A valine on a β-strand of the target, the UPF0248 protein GACE_0115 from Geoglobus acetivorans, lies where all three CDR loops of the starting nanobody meet. Nothing here comes from experiment: structures and binding effects are all computed predictions.

Target sequence: MKKSEIKVILDKFRWHPEYDLRNVLIKYIDRPKGYSVISGEQIREIGHAFIYTESSTIPHHRVIEISYCGKTVWKKLINSGELADRDDGEKQA

Starting nanobody: QVQLQESGGGLVQPGGSLRLSCAASGSISSDNVRGWYRQAPGKQREPVAISYSNGNITYAEPVKGRFTISRDNAQNKVYLQMNSLKPEDTAVYYCWLLDIRTWEWSWGQGTQVTVSS

Folding the sequences together gives this model.
């Protein structure tokens, strides 16, 4: 029973009055070999496992990096989870 | 190592137009996002316009229909054409570049836009 780190971070920027989701950029895997970027302004809904935009549904596990006002606030580790001290309890030390 | 320099700011009357320019130099990846944000005194910065590497563009709602972002890849410049300017557009405008592969940001030093009678 745990929330995705992605959902936790994005919900903070969406709902906390001191933040503005429009200042968020998200890097994600868009195709087998490509990356794409969206802004927080394009997000219609932040689900438990997906980010929904007008034209796409982005699984949280494809998110690679999130910035707020030009500063990285979350980054996926290369080789899966080495620095992402899990959002959960699953794993690794 | 990307350096950005804005130009084109100034004082203009309400209803007027300005064109901001942002020149980029240094090692610029072909896969980048370019954009503008602005900050008025005492306020949090806010996005203005974003040009994505795939050709998509987003505008902040207050500027839709009045501002147009464009690129000149041959000169490594991005522009912001600002029409129908209003006093609430008064701010320092900063251009930025995001290298998608490294997630490195570069910012300009800002150019002042003042819309006042």
């Amino acid at each position: 029973m745990k929330k995705s780190e992605i959902k936790v971070i994005l919900d903070k920027f969406r709902w906390h009055p001191e933040y503005d989701l429009r200042n968020v950029l998200i890097k994600y895997i868009d195709r087998p070999k490509g990356y794409s970027v969206i802004s927080g302004e394009q997000i219609r809904e932040i689900g438990h496992a997906f980010i929904y935009t007008e034209s796409s549904t982005i699984p949280h596990h494809r998110v690679i990096e999130i910035s707020y006002c030009g500063k990285t606030v979350w980054k996926k580790l290369i080789n899966s989870g080495e620095l992402a001290d899990r959002d959960d309890g699953e794993k690794q030390a | 190592q990307v350096q950005l320099q804005e130009s084109g700011g100034g004082l203009v009357q309400p209803g007027g137009s300005l064109r901001l320019s942002c020149a980029a130099s240094g090692s610029i990846s072909s896969d980048n996002v370019r954009g503008w944000y602005r900050q008025a005194p005492g306020k949090q910065r806010e996005p203005v316009a974003i040009s994505y590497s795939n050709g998509n563009i987003t505008y902040a709602e207050p500027v839709k229909g009045r501002f147009t972002i464009s690129r000149d890849n041959a000169q490594n410049k991005v522009y912001l054409q600002m029409n129908s300017l209003k006093p609430e557009d008064t701010a320092v405008y900063y251009c930025w570049l995001l290298d998608i592969r490294t997630w490195e940001w570069s910012w300009g030093q800002g150019t002042q836009v003042t819309v006042s009678s």

Numbering is sequential along each chain, not an antibody scheme. That valine, target V37, touches binder V33, Y52, I100 and W103. Nearby, binder W96, W103 and W105 gather around target L25. Each variant makes substitutions in the reference, the best binder so far.

## Variant 1: Y52I

Y52I, in CDR2, comes out level in the prediction and is not kept. The tyrosine rests on target V37 and I38 and hydrogen-bonds to S39 and Q42, all of which isoleucine only grazes. The binder shifts, losing framework contacts with target E18 and C69 but gaining others at E41 and E65, which may compensate.

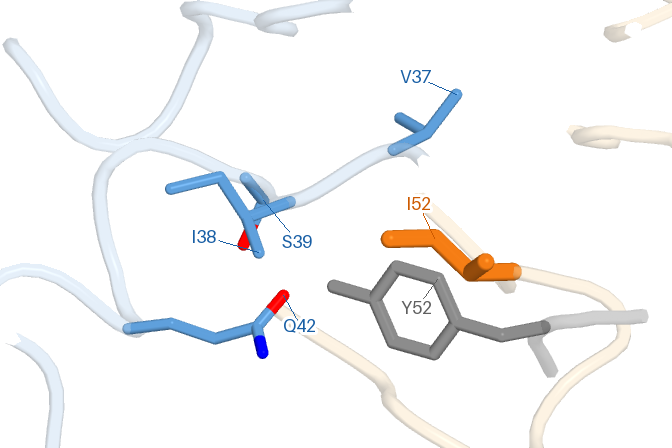
Y52I beside target V37, I38, S39 and Q42, with the old side chain gray, the new one orange and target residues blue. Here and below, any dashes link polar atoms that lie close in one sampled model; the discussion ignores those that don't recur across predictions.

## Variant 2: D31N, T58V, I100V, T102D

Together, D31N, T58V, I100V and T102D are favored by the calculation and carried forward. In CDR1, N31 hydrogen-bonds to the backbone of target Y35, where aspartate had no lasting contact. In CDR2, V58 touches target E41 as well as Q42. In CDR3, V100 preserves the contacts with target K27 and V37, and position 102 still lacks a regular partner. This variant alone cannot apportion the credit.

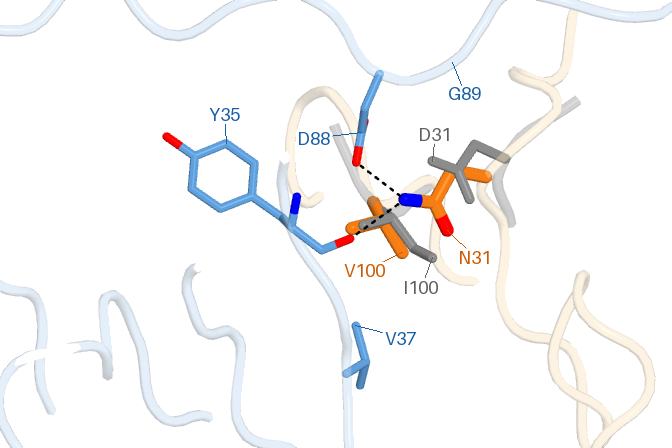
I100V and D31N near target Y35, V37, D88 and G89, with the old binder laid onto the new pose.

## Variant 3: S29F

S29F comes out ahead in the prediction and joins the reference. This CDR1 serine only brushes target Q92, and phenylalanine finds no consistent partner. Elsewhere, binder W103 picks up target I26, while hydrogen bonds to target Y35 and E65 disappear. The contacts do not clearly explain the gain.

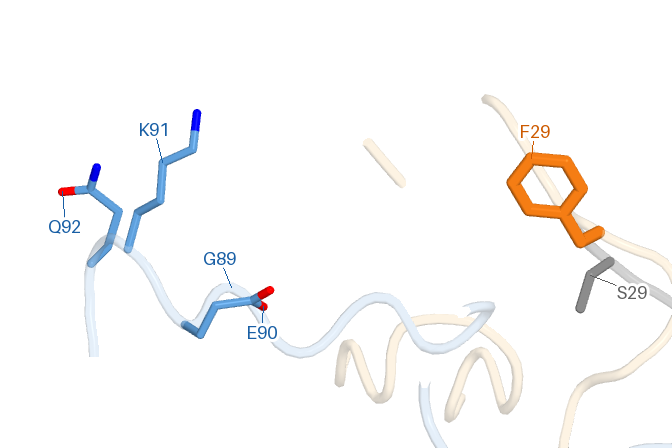
S29F beside target G89, E90, K91 and Q92.

## Variant 4: V100D

The calculation strongly disfavors V100D, so valine stays. It lies against target V37 while its backbone bonds to target K27. With aspartate, the binder has no reliable modelled placement, plausibly because a carboxylate would have to shed water beside a nonpolar side chain.

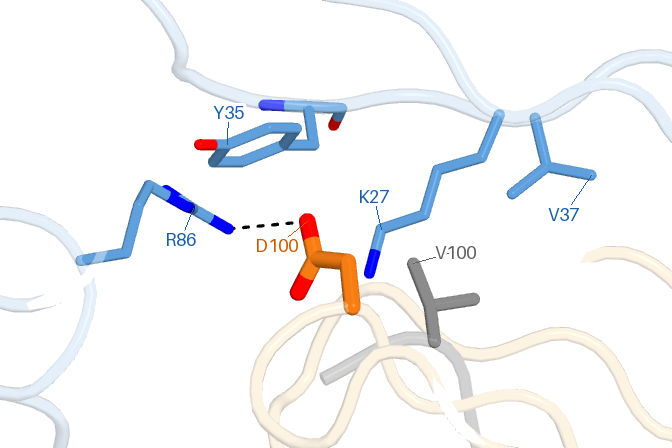
V100D among target K27, Y35, V37 and R86.

## Variant 5: W103F

W103F, in CDR3, falls far behind in the prediction and is dropped. Tryptophan spans target L25, I26, K27, V37, E65 and S67, and hydrogen-bonds to S67. The variant yields no dependable complex. Phenylalanine is smaller and lacks the indole NH, so both coverage and hydrogen bonding may suffer.

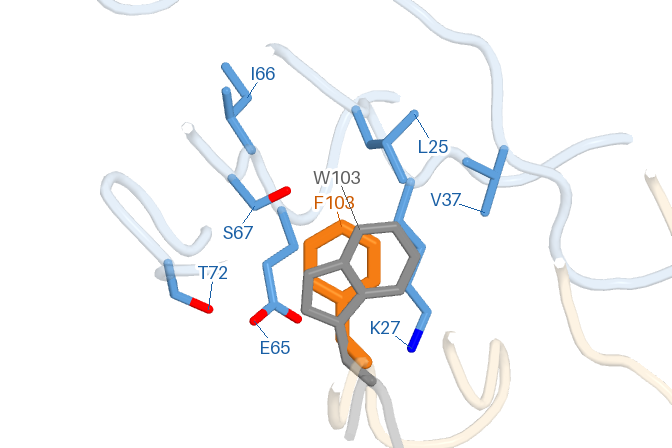
W103F with target L25, K27, V37, E65 and S67.

## Variant 6: Y52V

Y52V is neither favored nor disfavored, and the reference stands. Valine gives up tyrosine's hydrogen bonds to target Q42 and the S39 backbone and hardly reaches V37, while binder N31 regains its bond to target Y35. As with isoleucine, the tyrosine's contacts appear dispensable.

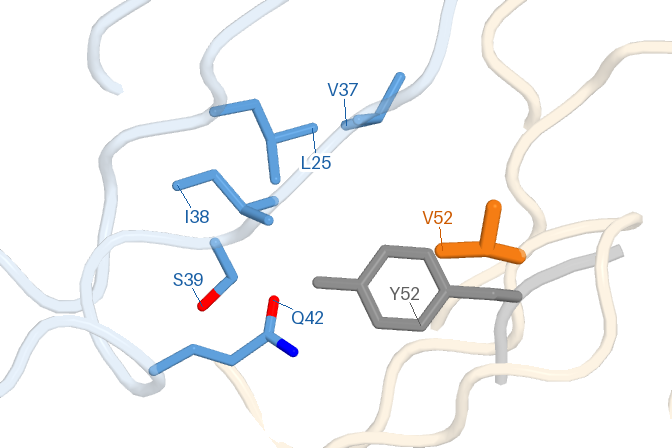
Y52V near target V37, I38, S39 and Q42.

## Variant 7: R101P

The calculation favors R101P, which is kept. Proline retains the backbone bond to target K27 and adds packing against D88. CDR1 also engages: binder I28 pairs with the backbone of target Q92, F29 meets target K91, and N31 bonds to target Y35. Proline restricts backbone rotation and may steady CDR3, though removing arginine could also matter.

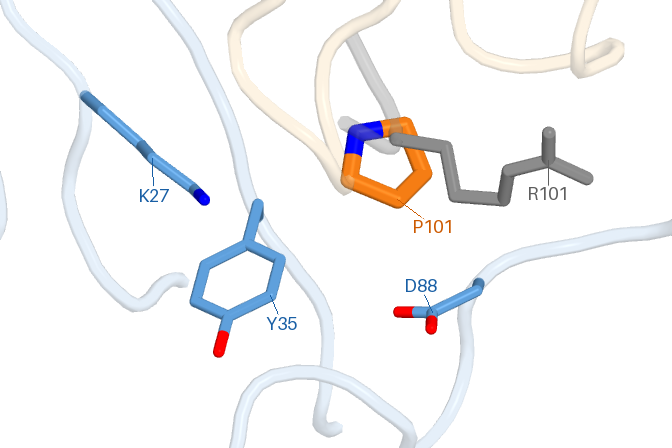
R101P beside target K27, Y35 and D88.

## Variant 8: S27E

S27E makes no appreciable difference to the prediction and is left out. The CDR1 serine sits against target K91, whereas glutamate only skims K91, Q92 and A93. No salt bridge appears despite the nearby lysine.

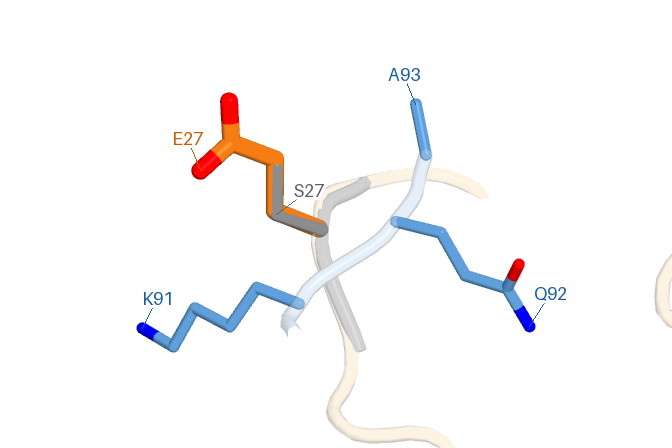
S27E alongside target K91, Q92 and A93.

## Variant 9: W103Q

W103Q is heavily disfavored by the calculation and discarded. The binder can no longer be placed with confidence. Glutamine can donate a hydrogen bond, as tryptophan can, but has no broad ring to cover target L25 and V37, suggesting that a donor alone is insufficient.

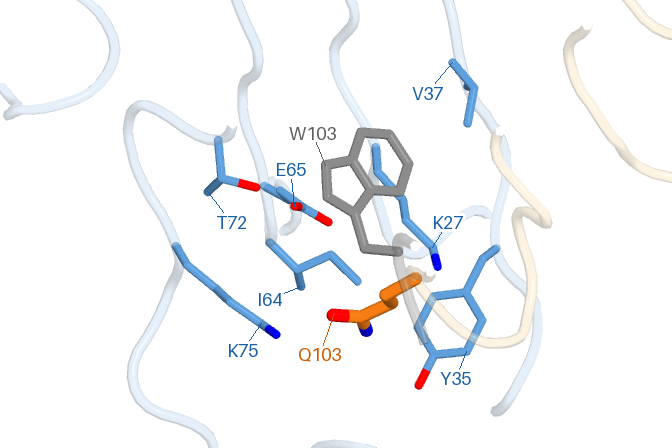
W103Q near target K27, Y35, V37 and E65.

## Variant 10: G26D, Y59W, P101R, W103Y

Combining G26D, Y59W, P101R and W103Y puts the design far behind in the prediction, and none is kept. In the reference, G26 in CDR1 grazes target Q92 and A93, Y59 in CDR2 grazes target E41, and P101 and W103 both contact target K27. The variant has no trustworthy binding geometry. Losing W103 is a likely cause given its earlier replacements, but the effects are not separated.

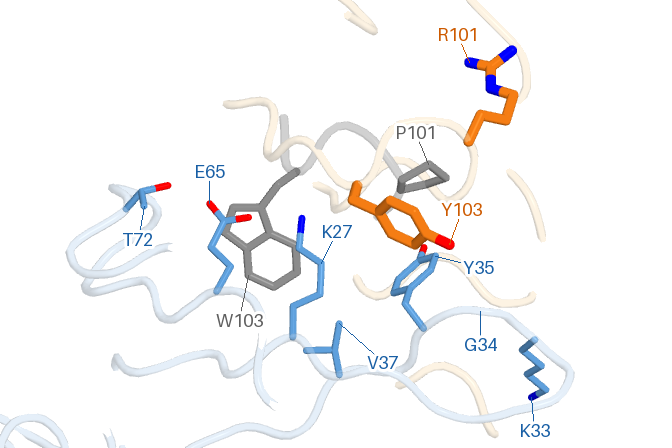
W103Y and P101R near target K27, Y35, V37 and E65.

## Variant 11: S27N, V33I, Y52F, W105D

The set S27N, V33I, Y52F and W105D is strongly disfavored and not adopted. No convincing complex emerges. In the reference, S27 touches target K91, V33 and Y52 meet target V37, and W105 in CDR3 covers target L25, S67 and G70. Positions 27 and 52 have tolerated other changes, so suspicion falls on exchanging the large ring at 105 for a charge, though extra bulk at 33 may contribute.

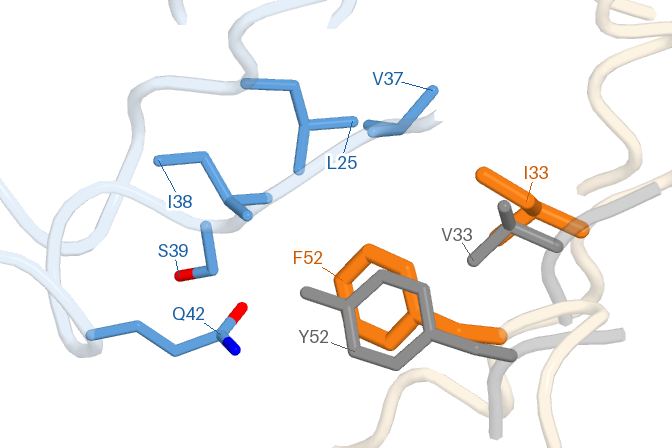
Y52F and V33I with target L25, V37, I38, S39 and Q42.

## Variant 12: S30N

With S30N the prediction is essentially unchanged, so serine remains. A backbone pairing with target E90 gives way to a hydrogen bond to Q92, apparently an even trade for CDR1.

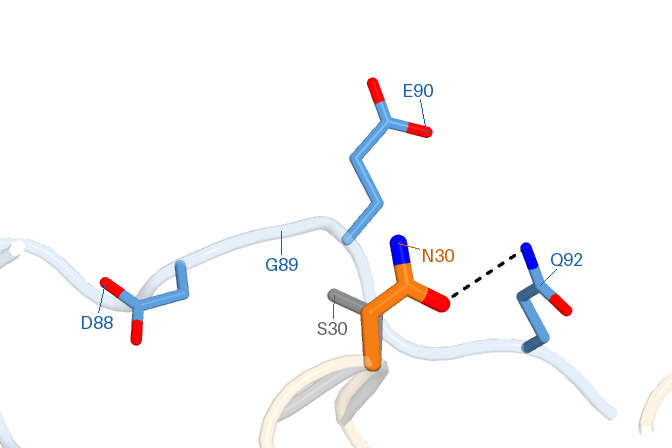
S30N beside target D88, G89, E90 and Q92.

## Variant 13: N31D

N31D comes out behind in the prediction, and asparagine is retained. This reversal removes the hydrogen bond to the target Y35 backbone. Asparagine's amide can donate to a backbone carbonyl and aspartate's carboxylate cannot, a likely explanation. The result supports a role for D31N in variant 2.

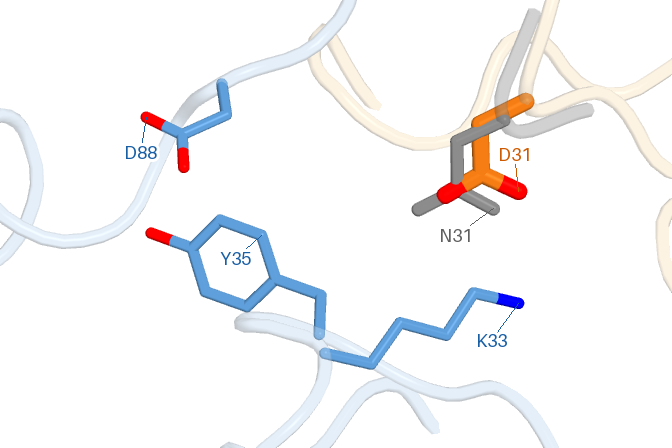
N31D near target K33, Y35 and D88.

## Variant 14: P101F

P101F is favored by the calculation and becomes part of the reference. The backbone bond to target K27 persists, while the ring exchanges proline's D88 contact for target Y35, A84, D85 and R86. Binder F29 moves from target K91 to R86, and the N31 backbone bonds to target D88. The wider packing probably outweighs any rigidity proline supplied.

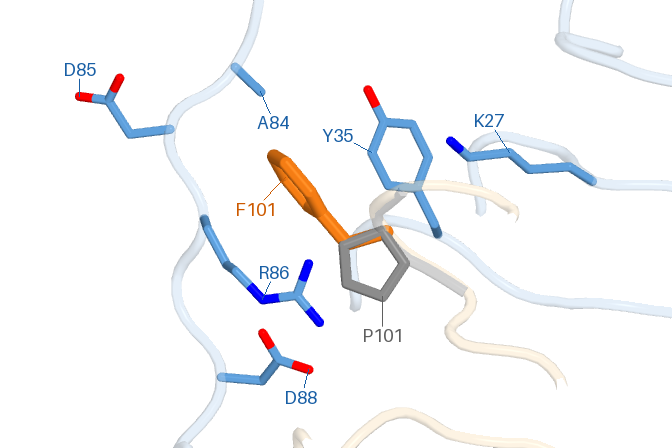
P101F among target K27, Y35, A84, D85, R86 and D88.

## Variant 15: I28Y

The calculation disfavors I28Y, leaving the reference as it is. Binder I28 now pairs with the backbone of target K91; tyrosine instead leans on Q92. The salt bridge from binder D99 to target R86 also goes, as does CDR2 packing on target I38 and E41. The larger side chain may pull CDR1 out of alignment.

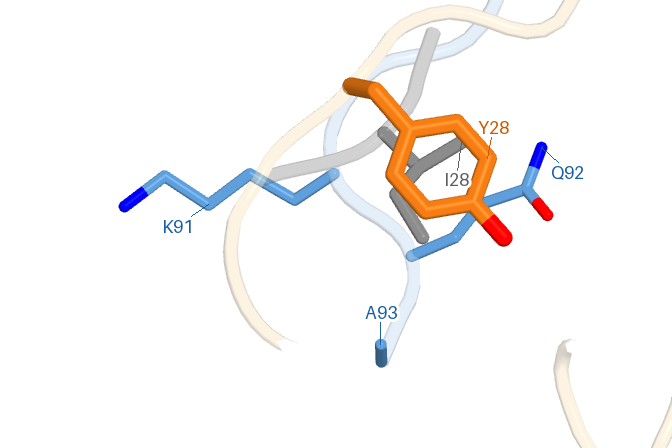
I28Y alongside target K91, Q92 and A93.

## Variant 16: W103H

W103H lands far behind in the prediction and is rejected. The model cannot settle on a bound arrangement. Histidine offers both an aromatic ring and an NH, so what is missing is probably the indole's size and nonpolar surface over target L25, K27 and V37.

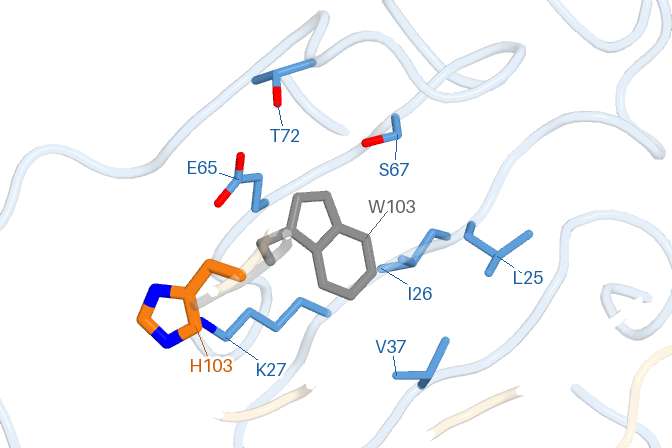
W103H laid onto the earlier design's pose, with target L25, K27, V37, E65 and S67.

## Variant 17: G26L

G26L is strongly disfavored by the calculation, so glycine stays. In the reference, its backbone pairs with that of A93, the target's last residue. Leucine leaves the binder's placement uncertain, perhaps because it crowds this pairing or cannot adopt glycine's backbone angles.

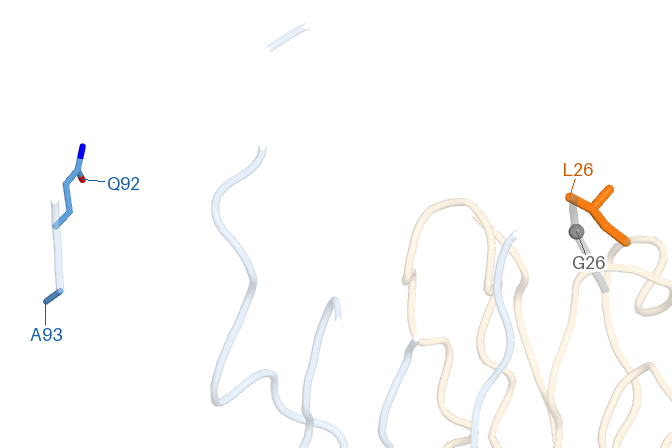
G26L beside target Q92 and A93.

## Variant 18: G26Y

G26Y comes out far behind in the prediction and is not kept. Where glycine bonds to the target A93 backbone, tyrosine gives no credible complex. Similar results for aliphatic and aromatic replacements suggest a need for small size or backbone freedom.

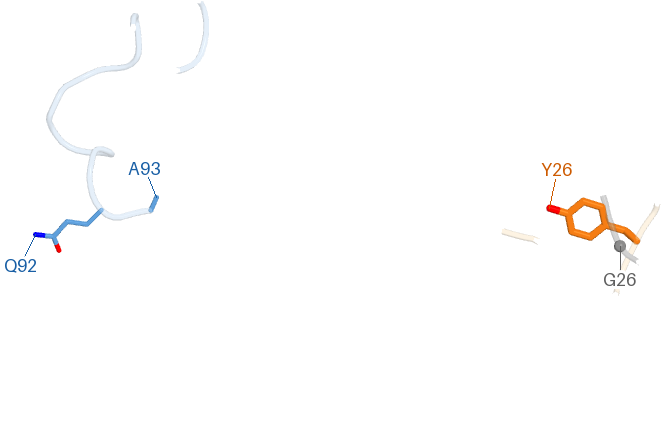
G26Y beside target Q92 and A93.

## The final design and what the target wants

The best design is variant 14, far ahead of the start in the prediction. It carries S29F, D31N, T58V, I100V, R101F and T102D.

Final sequence: QVQLQESGGGLVQPGGSLRLSCAASGSIFSNNVRGWYRQAPGKQREPVAISYSNGNIVYAEPVKGRFTISRDNAQNKVYLQMNSLKPEDTAVYYCWLLDVFDWEWSWGQGTQVTVSS

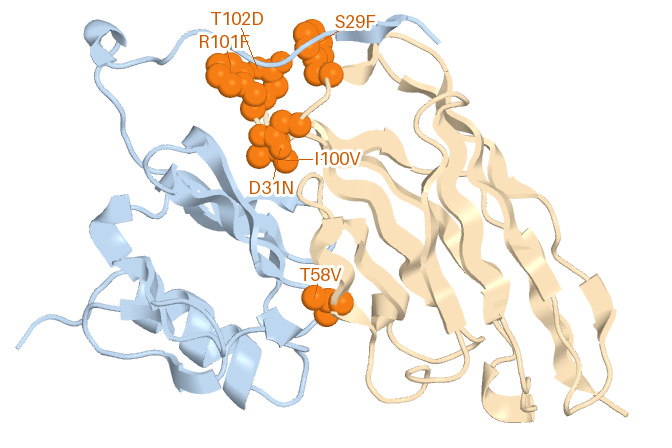
The final complex, with the target pale blue, the binder pale orange and side chains that differ from the start as orange spheres.

The predictions favor a CDR3 that covers the strands around target L25, K27 and V37 with nonpolar surface. That means tryptophan at binder 103, where phenylalanine, glutamine and histidine all fall far behind, flanked by W96 and W105, neither tested alone. Binder 100 suits valine or isoleucine, and 101 does best with phenylalanine, which reaches target Y35 and A84 to R86. Both positions bond to target K27 through their backbones. Aspartate is strongly disfavored at 100 and suspect at 105, whereas binder D99 and D102 form modelled salt bridges with target R86.

In CDR1, the predictions favor backbone pairing along the target's C-terminal stretch, with glycine at binder 26, isoleucine rather than tyrosine at 28, and phenylalanine at 29. Asparagine at 31 supplies a bond to the target Y35 backbone. Bulk at 26 and aspartate at 31 are best avoided. Binder 27, 30 and 52 tolerate the single substitutions tried, even though Y52 looks well connected in the model.